The target was a helix-turn-helix domain-containing protein, possibly a single domain of it, and the site lay across its helices and adjoining loops. All structures and binding outcomes described here were predicted by computation; none came from an experiment.

Target sequence: MEEIMNDKWIGIDEAAEYLGIKTVTLRSWIRNGKEDLPAQKIGKQWKFKISELDEWVKSGKSAD

Starting design, an 88-residue minibinder: NNNLLLAGGTPEERLRFAEDNLEVNTDEAIGITRHLDRKIRREGIVARRTGSRRAIRRLRKLVRKAPGIIRRIQRKAARAARAVRAAQ

Predicted structure:
């Protein structure tokens, strides 16, 4: 399996840092159901992939 | 009923909701704008160093899309700021 660092599952704190926002902002997005936010719940934790976050930002849906 | 959900409760609760919303929208606007700028800069470096047509197309798409995204998140933050003033 080819492994790339931006395809690893990262937690909510790392995802917020990657996007340049506060973790509370990212939790607000999850709670409010921001469209197509690539948040996956694995067990009890929210997980993200960097590549999917990049695509989501480029889609413009982050601005919705 | 839907108006109560949108308007909130007491005047103090409505102000707090508006302030929290402004904080979130402001953080979002700053963060996403810097993120897009960083991506454009990084893709520009890749395009210059490689000459790759794929890298150049990615850069052109980012440059084309980013202003619209930034305008939308800035307008959202401006609306949130107006909502705080209206709730005061």
């Amino acid at each position: 399996m080819e492994e790339i660092m931006n395809d690893k599952w990262i937690g909510i704190d790392e995802a917020a840092e990657y996007l340049g926002i506060k973790t509370v902002t990212l939790r607000s997005w999850i709670r409010n159901g921001k469209e197509d936010l690539p948040a996956q719940k694995i067990g009890k934790q929210w997980k993200f992939k960097i590549s999917e976050l990049d695509e989501w930002v480029k889609s413009g849906k982050s601005a919705d | 009923n839907n108006n109560l959900l949108l308007a909130g409760g007491t005047p103090e609760e409505r102000l707090r909701f508006a302030e929290d919303n402004l904080e979130v929208n402001t953080d979002e606007a700053i963060g996403i704008t810097r993120h897009l700028d960083r991506k454009i800069r990084r893709e520009g470096i890749v395009a210059r160093r490689t000459g790759s047509r794929r890298a150049i197309r990615r850069l052109r798409k980012l440059v084309r899309k980013a202003p619209g995204i930034i305008r939308r998140i800035q307008r959202k933050a401006a609306r949130a700021a107006r909502a705080v003033r209206a709730a005061q």

The binder's helix 2 lay against target residues including Tyr18, Thr25, Trp29 and Val57, while helix 3 met the stretch from Lys58 to Asp64. Each mutant was made from the baseline, the best design up to that point, and compared with it.

V24H changed a helix 2 valine that rested against target Ser28. The modelled interaction got much weaker. The histidine touched the target's Val24, Thr25 and Ser28 and hydrogen-bonded to Thr25, but target Trp29 lost its hydrogen bond with binder Glu28 and its packing with binder Ile32. The larger ring probably shifted the helix away from the tryptophan.

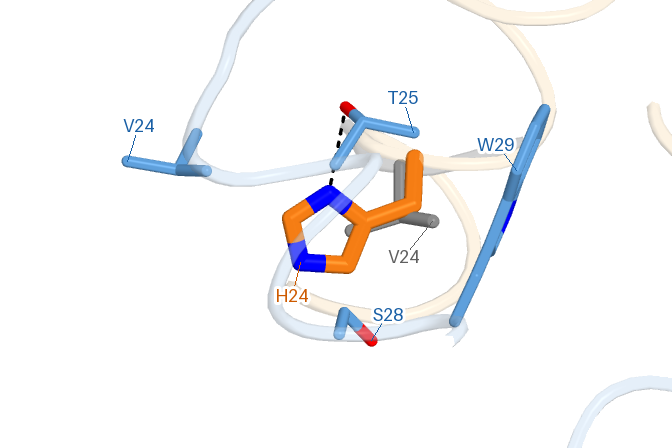
V24H, with the old side chain in gray, the new one in orange, and target Val24, Thr25, Ser28 and Trp29 in blue. Dashes in these pictures mark polar contacts in a single prediction; the text goes by what most predictions agree on, which may be fewer bonds.

D37R reversed the charge of a helix 2 residue that had no stable contact with the target. This mutant came out ahead in the prediction and became the baseline. Arg37 made no stable contact either, so direct interactions did not explain the gain.

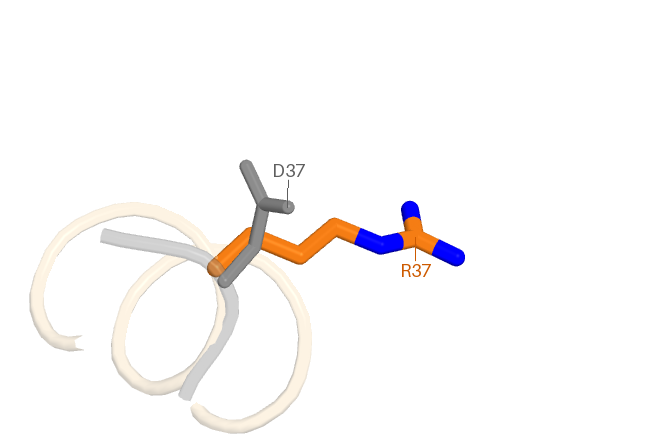
D37R, with no target residue near enough to draw.

L62R put a charged side chain in place of a helix 3 leucine that lay against target Lys58. The result was a poorer predicted binder. Arg62 traded that packing for a salt bridge to target Asp54; binder Lys39 gained a hydrogen bond to target Tyr18, and binder Glu28 lost its bond to target Trp29. The new polar contacts apparently did not repay these losses.

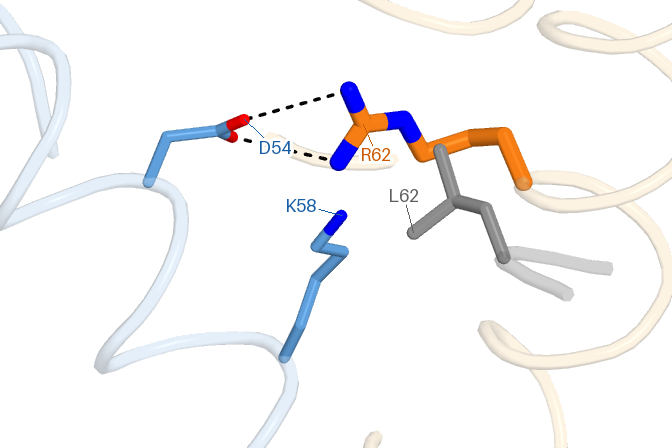
L62R beside target Asp54 and Lys58.

D27Q changed a helix 2 aspartate that touched target Ile21 and Lys22 and hydrogen-bonded to Thr25 and the Lys22 backbone. The calculation strongly disfavored it. The mutant could not be placed reliably on the target, so its contacts were unknown. A short carboxylate is well suited to accepting bonds from a backbone amide and a hydroxyl, and the longer, neutral glutamine probably could not reproduce that anchor.

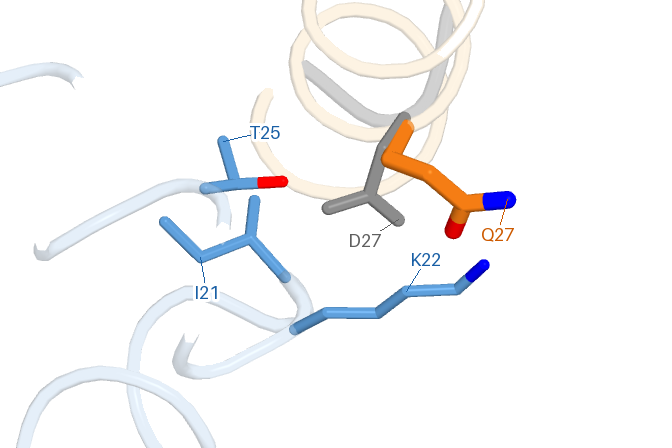
D27Q laid onto the earlier design's pose, with target Ile21, Lys22 and Thr25.

R58I replaced a helix 3 arginine that only grazed target Lys58. Predicted binding was about the same, and the baseline stayed. Ile58 had no lasting target contact, and binder Glu28 lost its hydrogen bond to target Trp29, suggesting that losing this bond alone cost little.

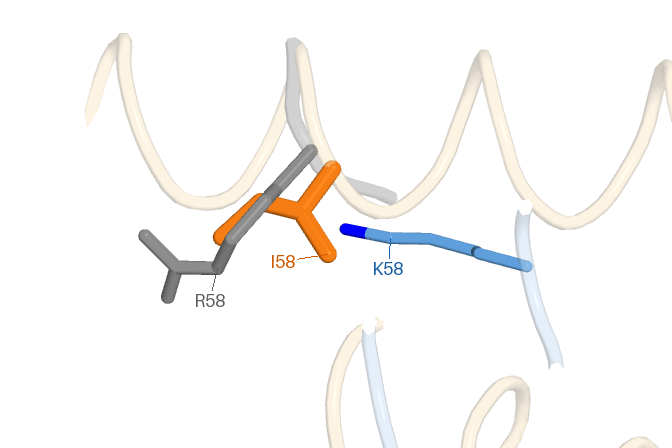
R58I near target Lys58.

I73L exchanged a helix 3 isoleucine, in contact with target Ala63, for its isomer. The modelled interaction got stronger, and the change was carried forward with D37R. Leu73 still touched Ala63, while a salt bridge between binder Glu28 and target Lys34 disappeared. The contacts did not account for the gain, although leucine's greater preference for helices may have contributed.

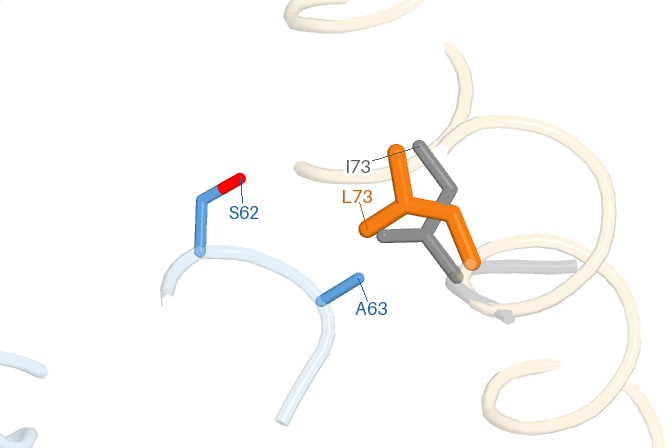
I73L with target Ser62 and Ala63.

E28T shortened and neutralized the helix 2 glutamate that lay against target Trp29 and hydrogen-bonded to it. The mutant was expected to be a stronger binder and became the baseline. Thr28 kept both interactions, perhaps at less cost than holding a flexible, charged side chain against the indole ring.

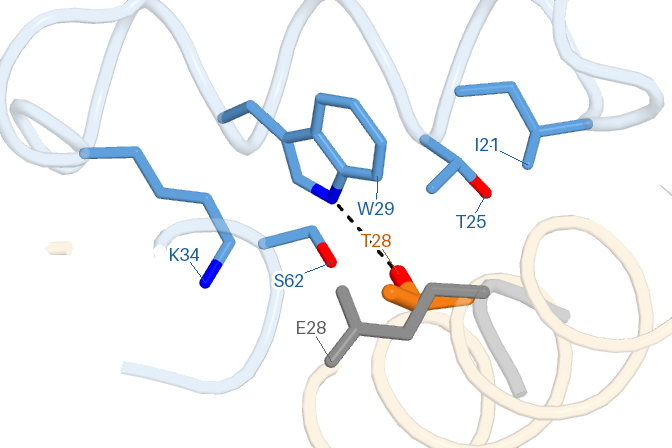
E28T among target Ile21, Thr25, Trp29, Lys34 and Ser62.

K65S trimmed a helix 3 lysine that made only marginal contact with target Lys58. It came out level in the prediction and was not kept. Ser65 formed no persistent contact, consistent with a peripheral position.

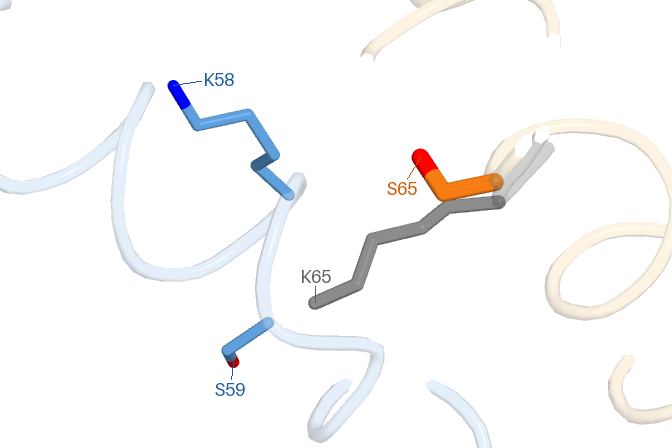
K65S near target Lys58 and Ser59.

R72L replaced a helix 3 arginine that hydrogen-bonded to the target's Gly60 backbone, touched Ala63 and formed a salt bridge with Asp64. The modelled interaction was essentially unchanged, and the baseline stood. Leu72 retained only the Ala63 contact. The arginine's polar bonds may have been worth little, as is common where water competes for them.

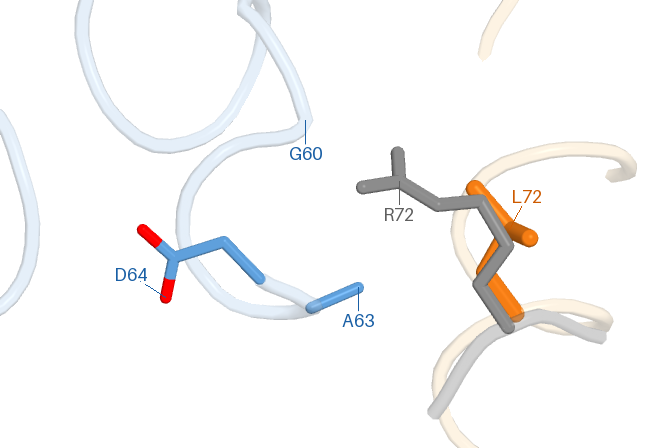
R72L with target Gly60, Ala63 and Asp64.

N1R changed the binder's first residue, a loop asparagine without a regular partner on the target. The calculation neither favored nor disfavored it, and it was set aside. Arg1 also found no partner, which probably explained the lack of effect.

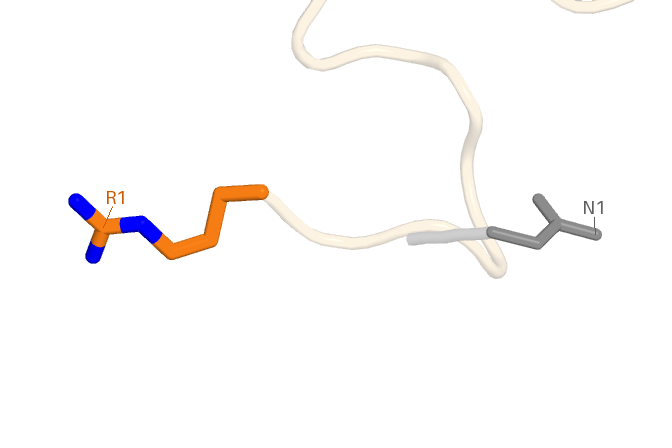
N1R, with the old binder laid onto the new pose and no target residue close enough to show.

R38H replaced a helix 2 arginine that hydrogen-bonded to the backbone of target Tyr18. The mutant was a comparable predicted binder and was not adopted. His38 had no stable target contact, so the backbone bond appeared dispensable.

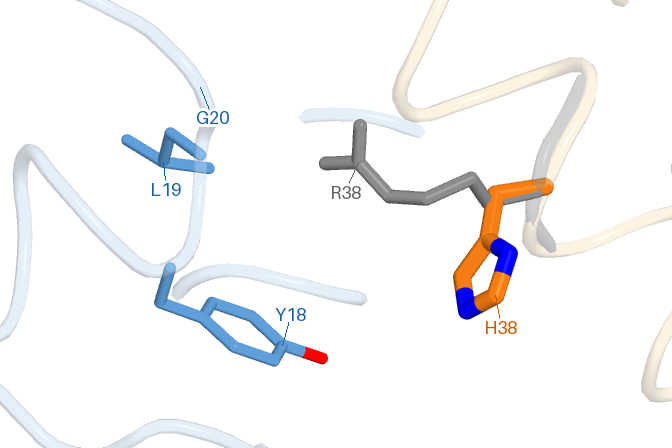
R38H near target Tyr18, Leu19 and Gly20.

H35R changed a helix 2 histidine that sat against target Tyr18, Leu19 and Val57 and hydrogen-bonded to the Tyr18 backbone. Predicted binding held steady, leaving the baseline in place. Arg35 lost the Leu19 contact, kept the others and added a bond to the Tyr18 side chain. Binder Ile32 and Lys39 also gained packing with target Ser62 and Lys58, respectively, so gains and losses may have balanced.

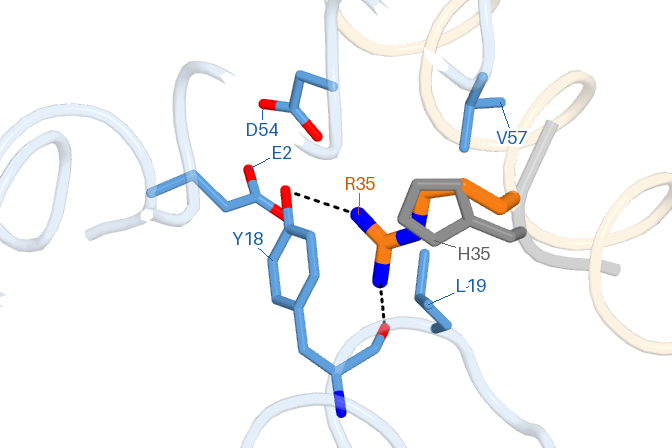
H35R among target Glu2, Tyr18, Leu19, Asp54 and Val57.

K39Y substituted an aromatic ring for the helix 2 lysine that formed a salt bridge with target Asp54. The mutant was expected to bind about as well and was not retained. Tyr39 lay against target Asp54 and Lys58 and hydrogen-bonded to the latter. Binder Ile32 reached target Ser62, and binder Lys65 bonded to the target's Ser59 backbone. Together these contacts plausibly made up for the salt bridge.

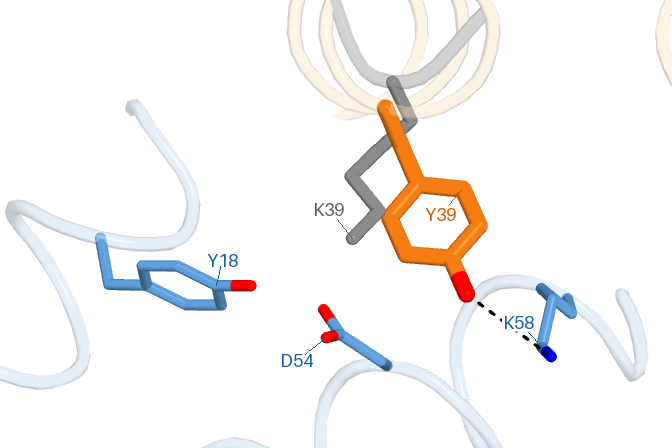
K39Y with target Tyr18, Asp54 and Lys58.

D27E lengthened the aspartate that fitted against target Ile21, Lys22 and Thr25, while preserving its charge. It came out behind in the prediction. Glu27 touched Lys22 and formed a salt bridge with it, but lost the other packing and the hydrogen bonds to Thr25 and the Lys22 backbone. Taken with D27Q, this suggested that the site needed aspartate's short reach, with negative charge only partly offsetting an extra methylene. Binder Glu43 also came near target Glu2, a possible repulsion.

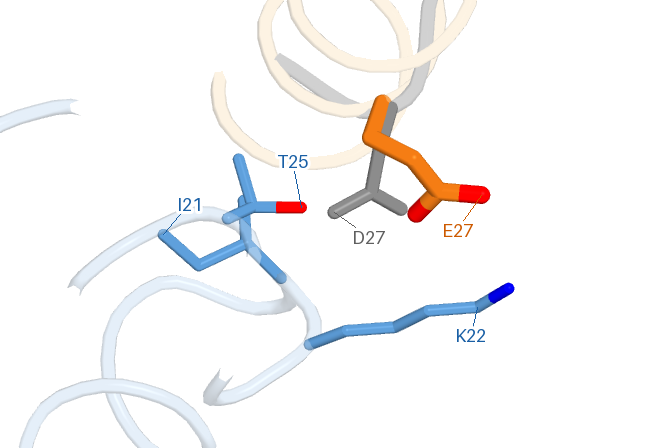
D27E beside target Ile21, Lys22 and Thr25.

L62F enlarged the helix 3 leucine that contacted target Lys58. The calculation showed no clear preference, so leucine stayed. Phe62 kept the contact, although binder Glu23 lost its salt bridge to target Lys22. Alongside L62R, this implied that nonpolar packing against the hydrocarbon part of Lys58 mattered more than exact shape.

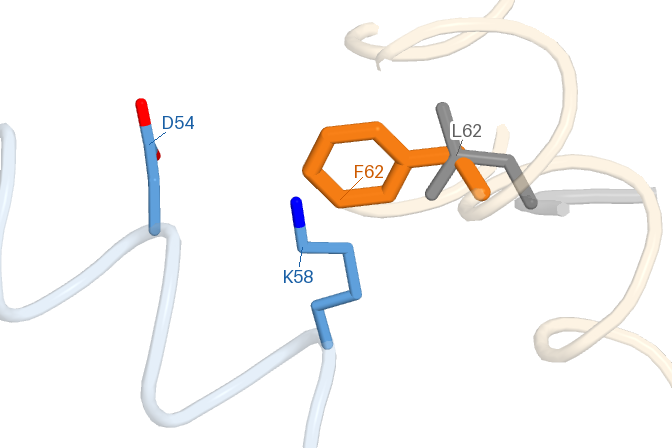
L62F with target Asp54 and Lys58.

I69N placed a polar residue where a helix 3 isoleucine had rested on target Gly60. The modelled interaction remained about as strong, and the change was dropped. Asn69 hydrogen-bonded to the backbone of target Val57 instead, while binder His35 lost its packing with that valine, apparently an even exchange.

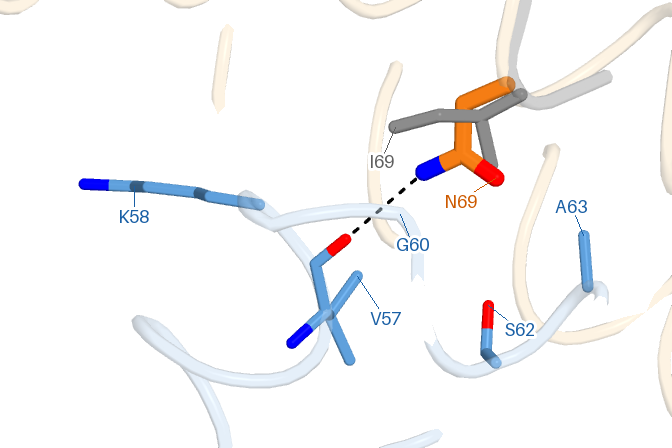
I69N among target Val57, Lys58, Gly60, Ser62 and Ala63.

N1Y put a tyrosine at the binder's amino terminus, where asparagine had no lasting target contact. It was an equivalent predicted binder and was not carried forward. Tyr1 touched target Asn32 and hydrogen-bonded to it, but the cost of ordering a chain end may have cancelled any benefit.

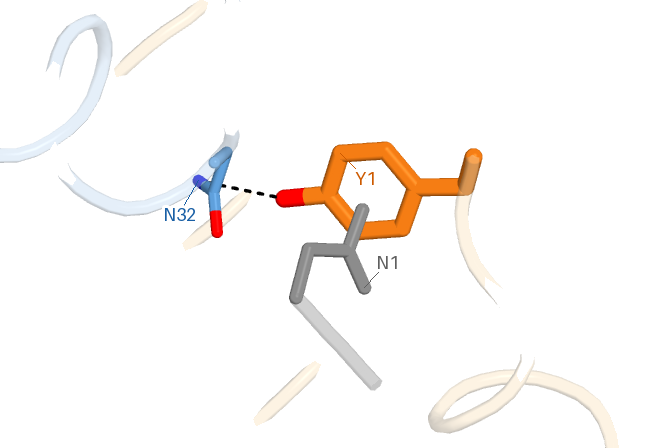
N1Y near target Asn32, with the old binder laid onto the new pose.

N1E gave the same unengaged position a negative charge. This mutant came out even with the baseline in the prediction and was not kept. Glu1 made no stable target contact, and the position seemed indifferent to basic, aromatic and acidic side chains alike.

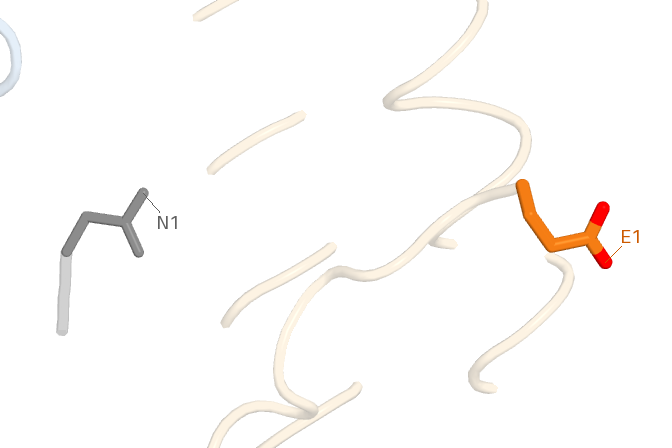
N1E, with the old binder laid onto the new pose and no target residue within drawing range.

The best design combined D37R, I73L and E28T. It was expected to be a much stronger binder than the starting design, and its interface was modelled with confidence.

Best design: NNNLLLAGGTPEERLRFAEDNLEVNTDTAIGITRHLRRKIRREGIVARRTGSRRAIRRLRKLVRKAPGIIRRLQRKAARAARAVRAAQ

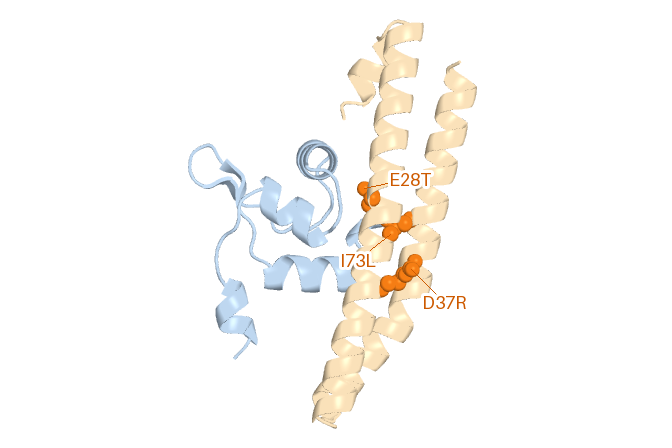
The whole final complex, with the target in pale blue, the binder in pale orange and the side chains changed by E28T, D37R and I73L as orange spheres.

Against this target, the predictions favored a binder anchored by compact side chains on helix 2: Asp27 bonded to target Thr25 and the Lys22 backbone, Val24 against target Ser28, and Thr28 on target Trp29. Binder Ile32 and Leu36, which were never varied, supplied nonpolar contact with the target's Leu19 and Val57 patch, where histidine or arginine at binder position 35 served about equally. On helix 3, the predictions favored leucine or phenylalanine at position 62 against target Lys58, and leucine over isoleucine at 73 against target Ala63. Arginine was preferred to aspartate at binder position 37 despite making no stable contact, while positions 1, 38, 39, 58, 65, 69 and 72 tolerated the changes tried. The calculations argued against a bulky histidine at 24, a longer side chain at 27 whether charged or neutral, and trading the nonpolar packing at 62 for a salt bridge.